Designing a minibinder against a DUF503 protein

The target was the DUF503 domain-containing protein from an Omnitrophica bacterium.

Target sequence: MWIGYLEIDLHVPDSGSLKSKRAVLKSIKDRVRSRYNVTVAEFGGEDKWQGSSLALVTVSSDKRMVNSMLDKIVDWFNGLKDVYVLDYRIDFLNE

Starting binder sequence: PLTFLEKKLAKILIKKARKYLDKGDEKRVKRYLNAIKDNFGPVYKIAYDAVGPPDSDEKKAKLLDKLAELVQ

Backbone model:
Amino acid sequence: MWIGYLEIDLHVPDSGSLKSKRAVLKSIKDRVRSRYNVTVAEFGGEDKWQGSSLALVTVSSDKRMVNSMLDKIVDWFNGLKDVYVLDYRIDFLNE
Amino acid sequence: PLTFLEKKLAKILIKKARKYLDKGDEKRVKRYLNAIKDNFGPVYKIAYDAVGPPDSDEKKAKLLDKLAELVQ
């Protein structure tokens, strides 16, 4: 079984408040969960109100399918209009 | 109870916290410990109550060991 891990750093443009940042990130987490078989964790939250990171995990018996899924998810994030992708990292584990 | 994917995510975050603890990168250790605390609160509380505050490298290592045990 192959596990794909994606960590992605996001910049939320000037939202004027932490409350607006939280709403944007909640919407993104809900949308990515609805499109892909992933679990999602959010980093930071209190350090900077314009920056945040997400960690996502998915699984498949085929590493190429995991890699393809993570690439699609990155492309999906890059297509979002309400945030900017600053950087991302991908890891694979075989268990 | 944690789902299969949640267990895998927690394991990876613990592994990353361990990696940066071994490197002496206190900022990143805090980053991944806080990620576990914020996203896996009940599990984190059990480990914290068993080990105590992660106020030294030894305590951080013991906390991570306990977390790893709990998410198996």

All structures and binding effects here are computed estimates that only experiments could confirm.

Applied to the starting binder, E6N+L9I+L13A was predicted to be highly detrimental to binding. All three swaps lay in helix 1, where L9 had packed against target Y5, T39, A41 and V57, while E6 and L13 only grazed the surface. The new design could not be placed on the target with confidence. The branched isoleucine may have fitted poorly in leucine's place, but its effect was not isolated. The starting binder remained the incumbent, the best design so far.

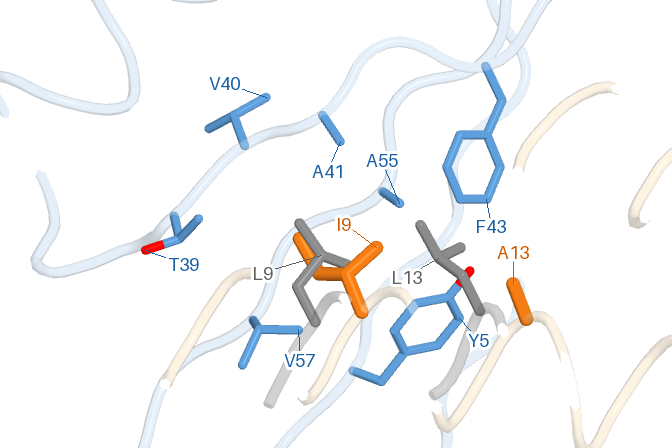
L9I and L13A near target Y5, T39, A41 and V57, with old side chains in gray, new ones in orange and target residues in blue. Here and below, any dashes link polar atoms that lie close in one sampled model; the discussion ignores those that don't recur across predictions.

The second design, F4N+L9T+R31H, was flagged for a large predicted loss of affinity. Binder F4 had rested on target M1, and R31, in helix 2, had formed salt bridges with target E7 and D9. No reliable binding pose emerged, plausibly because two hydrophobic side chains became smaller and polar just as a positive charge was removed.

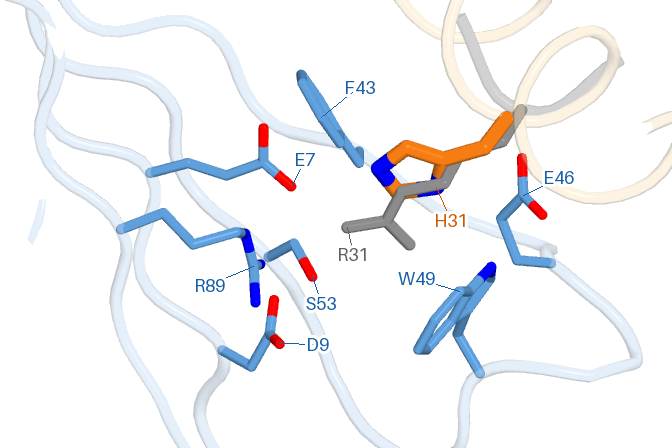
R31H beside target E7, D9, F43 and S53.

Placed in the incumbent, L9I+K11E+Y32E seemed unfavorable to predicted binding. Binder I9 stayed on the patch around target A41 and V57 but lost Y5. E11 brought a negative charge close to target E95, and E32 kept contact with target F43 but lacked the tyrosine's hydrogen bond to E7. The binder's salt bridges also shifted, with K16 trading target D91 for E7 and R31 losing D9. Added acids probably suited this acidic surface poorly.

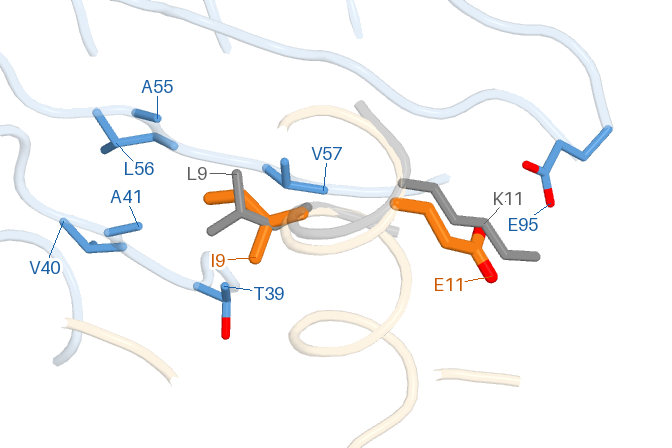
L9I and K11E with target T39, A41, V57 and E95.

On this target, R31G+Y32L was a probable severe impairment in the model. Binder R31 had bridged to target E7 and D9, hydrogen-bonded to S53 and lain against F43, whereas glycine only brushed F43. L32 made no lasting contact where tyrosine had engaged target E7 and F43. Helix 2 thus lost much of its hold, and glycine may also have loosened the helix itself.

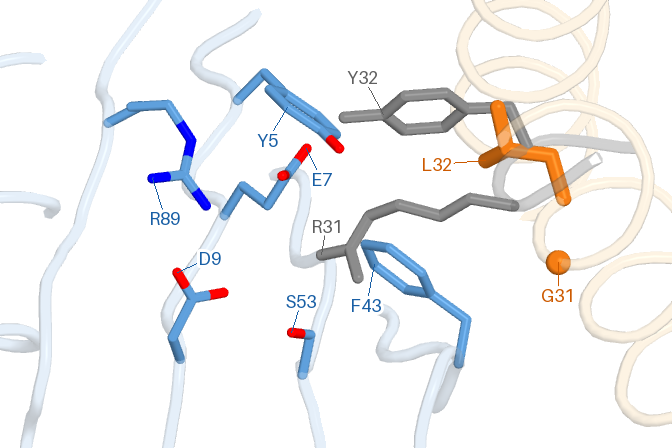
R31G and Y32L facing target E7, D9, F43 and S53.

For L5H+K16N, the computed effect on binding was strongly unfavorable. In helix 1, L5 had nestled among target V38, T39, T58 and V59, but histidine kept only V59. The short, neutral N16 gave up lysine's salt bridge to target D91 and scarcely reached Y5. Either loss could have mattered, and the starting binder stayed the incumbent.

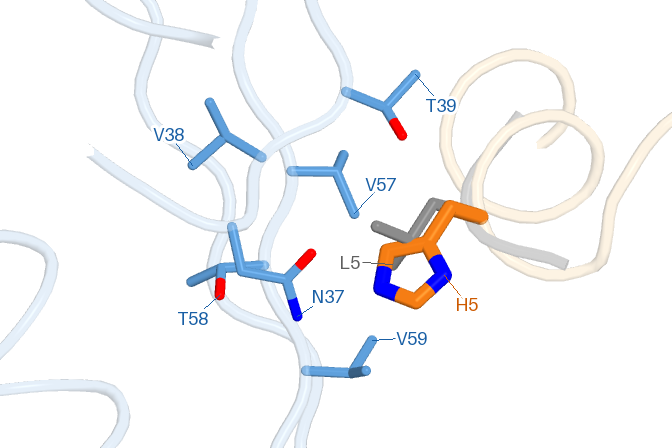
L5H among target V38, T39, T58 and V59.

With K15M+K16R, the binder was predicted to bind more tightly. In helix 1, methionine packed against target L93, which K15 had hardly touched. R16 kept the contacts with target Y5 and D91 and added a salt bridge to E7, despite lying near the positive R89. Binder K11 also gained a bridge to target E95. Hydrophobic packing and arginine's broad charged group may both have helped. This design became the incumbent.

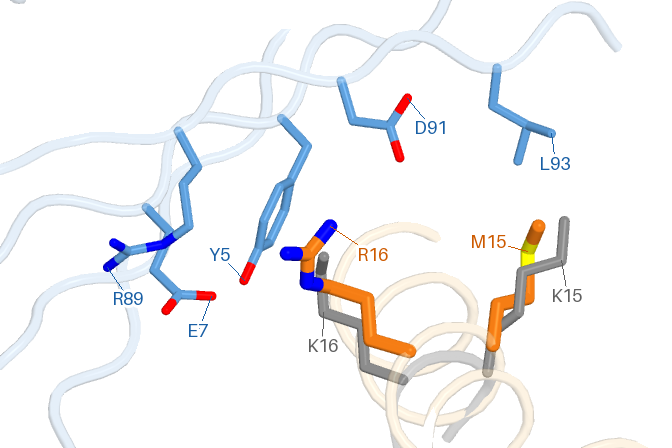
K16R and K15M with target Y5, E7, D91 and L93.

Applied to this new incumbent, L5P+E6P+L9I was predicted to harm binding greatly. Binder L5 and L9 had both packed on target T39 and V57, and after the swaps no dependable pose was found. Proline lacks the backbone hydrogen used in helical bonding, so consecutive prolines may have distorted the start of helix 1.

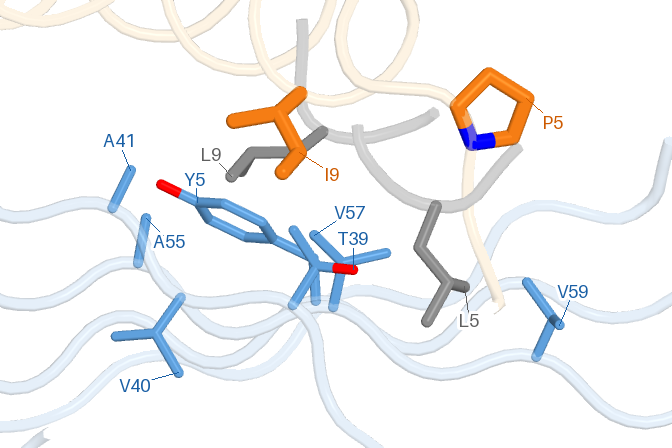
L9I and L5P near target T39, A41, V57 and V59.

E6Q+L9R drew a flag for a steep drop in expected affinity. Binder L9 had occupied a largely nonpolar patch formed by target Y5, T39, A41, A55 and V57, while E6 only skimmed T39. The design had no trustworthy placement. Burying a long, charged arginine in that patch was the likelier problem.

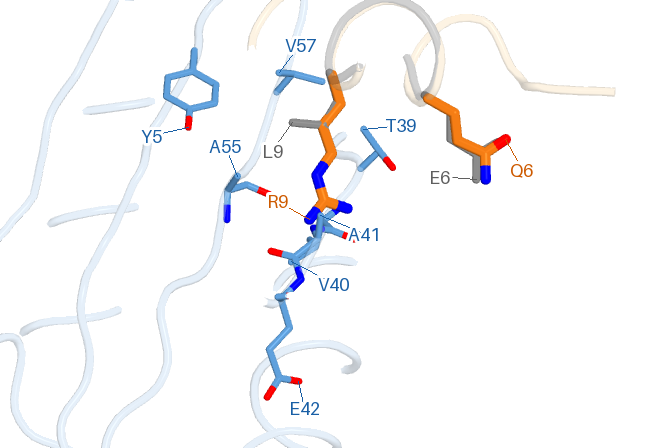
L9R and E6Q laid onto the earlier design's pose, near target Y5, T39, A41 and V57.

In the incumbent, F4Y+L5F+L9F seemed very unfavorable to modelled binding. Binder F4 had touched target M1, and the two leucines had fitted closely against the target's strands. The new complex was too uncertain to read contacts from. The rigid rings may have been too bulky, which would mean that hydrophobicity alone was not enough.

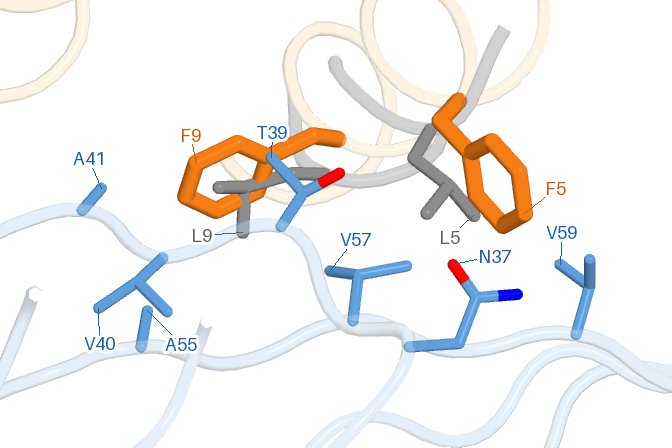
L9F and L5F beside target T39, A41, V57 and V59.

E6I+L9P was computed to be a probable major impairment, again without a convincing pose. Binder E6 had offered little contact to lose. Proline at position 9, however, removed the leucine that had covered target A41 and V57, and it could well have kinked helix 1. The incumbent stood.

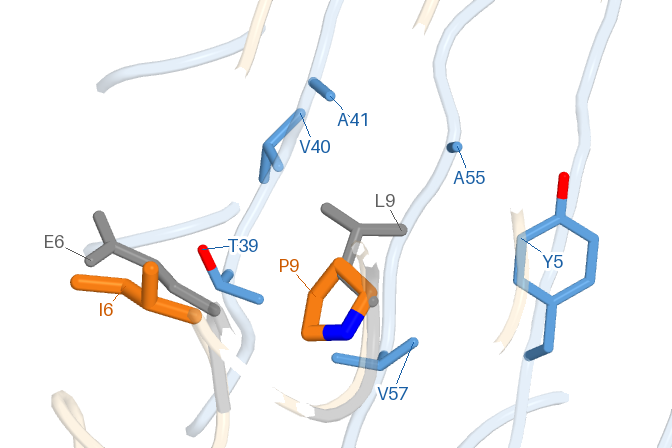
L9P and E6I laid onto the earlier design's pose, with target T39, A41 and V57.

The predicted effect of L5M+I12L+A35V was favorable for binding. The flexible M5 kept target V38, T58 and V59, though it lost leucine's contacts with N37, T39 and V57. L12 reached target L93 as well as Y5, and V35, in helix 2, packed on target F43 as alanine had. A better hydrophobic fit was possible, but the contacts singled out no swap. All three entered the incumbent.

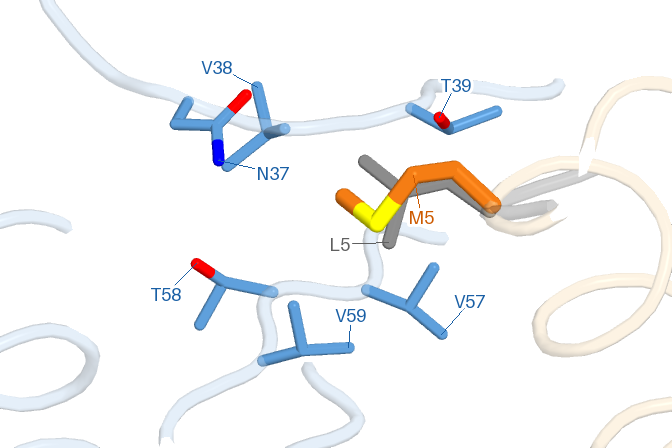
L5M among target V38, T39, T58 and V59.

With F4L+E6K+N39R, the modelled binder appeared to hold the target far less tightly, and its position could not be settled. N39, in helix 2, had packed on target A41 and hydrogen-bonded to the backbone of E42. Such a bond depends on reach, so arginine may have been too long, although the swaps near target M1 and T39 could also have contributed.

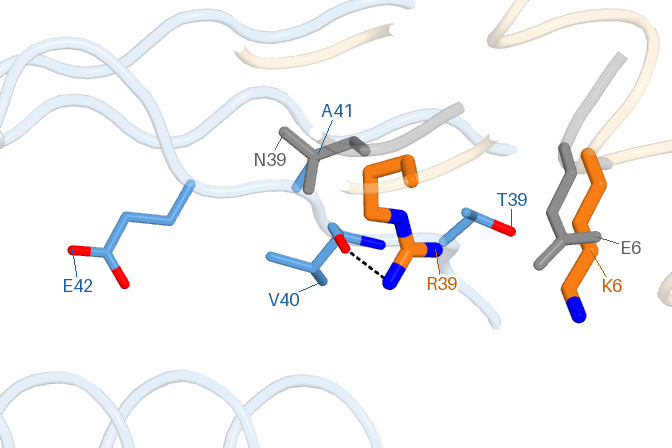
N39R and E6K beside target T39, V40, A41 and E42.

Applied to the incumbent, L12V+L33I was predicted to benefit binding. The smaller V12 retained target Y5 but let go of L93, while binder position 33, in helix 2, had no stable target contact before or after. The contacts did not explain the gain. Both swaps were carried forward in the new incumbent.

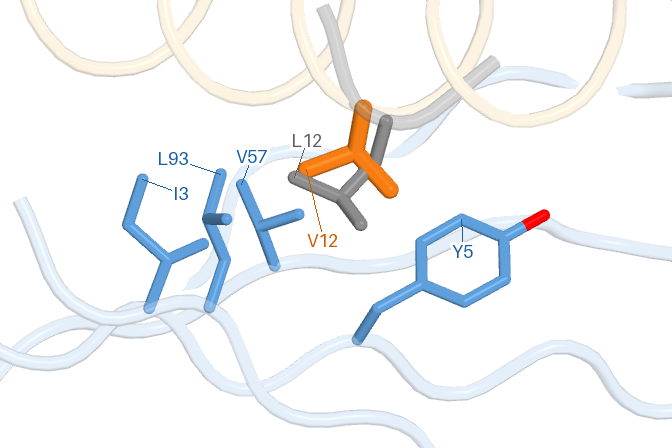
L12V with target I3, Y5, V57 and L93.

E6D+L9A was flagged for a predicted loss of affinity. Binder D6 gained a hydrogen bond to target T39, but A9 kept only V57 from a patch that had also included Y5, T39, V40, A41 and A55. The new bond apparently could not repay the lost packing, and the design was set aside.

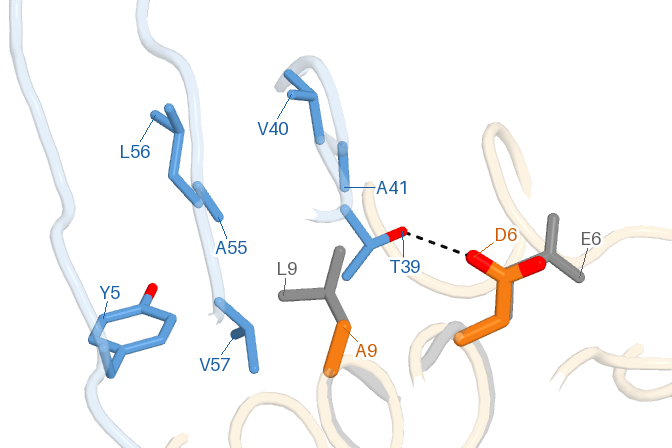
L9A and E6D near target Y5, T39, A41 and V57.

It seemed from the prediction that F4I+R31H was highly unfavorable in the incumbent. Binder I4 lost touch with target M1. H31 still lay against target F43, but this shorter, mostly neutral side chain made none of arginine's bonds to E7, D9 and S53. Each design that replaced R31 fared much worse, which suggested an important role, though it was never swapped alone.

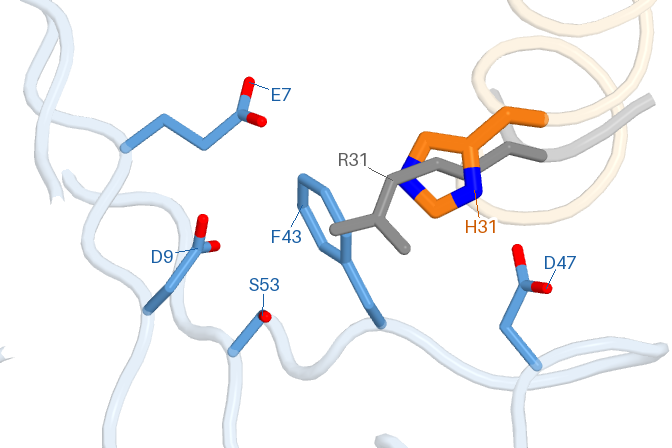
R31H facing target E7, D9, F43 and S53.

M5L+K8Q was a probable wash for predicted binding. Leucine covered the same target residues as methionine and added N37. Q8, in helix 1, kept target I3 but lost M1 and the salt bridge to E95. Either both swaps were tolerated or their effects cancelled, and the incumbent was retained.

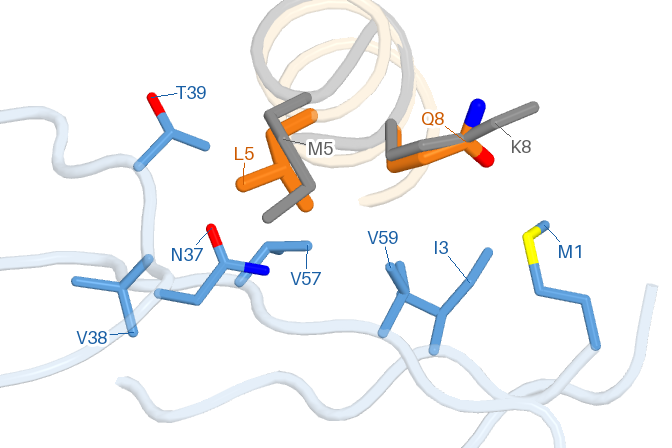
M5L and K8Q with target M1, I3, N37, V38 and V59.

For M15V+R16L+V35L, the computed effect on binding was unfavorable. Binder V15 still met target L93, and L16 still met Y5, but the salt bridges to E7 and D91 were gone. The larger L35 reached target A41, while binder L9 lost target V40, A41 and A55. Lost charge pairing and crowding of L9 were both plausible causes, and the swaps were not kept.

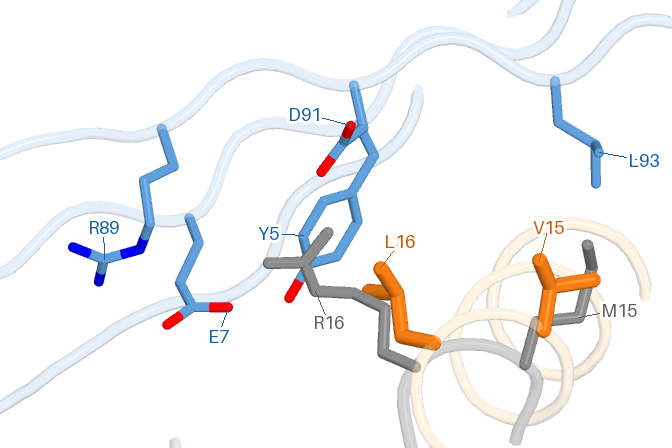
R16L and M15V beside target Y5, E7, D91 and L93.

The best design overall was therefore the starting binder with L5M+I12V+K15M+K16R+L33I+A35V. It had a confidently modelled interface and was predicted to bind far better than the start.

Final binder sequence: PLTFMEKKLAKVLIMRARKYLDKGDEKRVKRYINVIKDNFGPVYKIAYDAVGPPDSDEKKAKLLDKLAELVQ

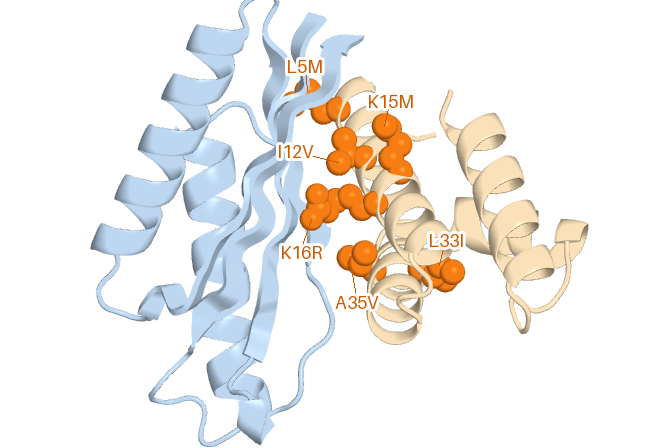
The whole final complex, with the target in pale blue, the binder in pale orange and side chains that differ from the start as orange spheres.

Taken together, the predictions favored a binder that laid medium-sized hydrophobic side chains across the target's strands. Leucine at binder position 9 appeared central, covering target Y5, T39, V40, A41, A55 and V57. Every design that replaced it did worse, although each carried other swaps. Methionine or leucine suited position 5, against target V38, T58 and V59. The best design also set F4 on target M1, V12 on Y5, M15 on L93 and V35 on F43.

Around that packing, the predictions favored positive charges and hydrogen bonds: arginine at binder position 16 for target E7 and D91, arginine at 31 for E7 and D9, tyrosine at 32 for E7, and asparagine at 39 for the backbone of E42. Binder K8 and K11 paired with target E95, though K8 seemed replaceable. The features to avoid, judging from designs with combined swaps, were proline in helix 1, aromatic or polar residues at 5 and 9, a smaller or beta-branched residue at 9, acids facing target E7 or E95, and loss of the positive charge at 16 or 31.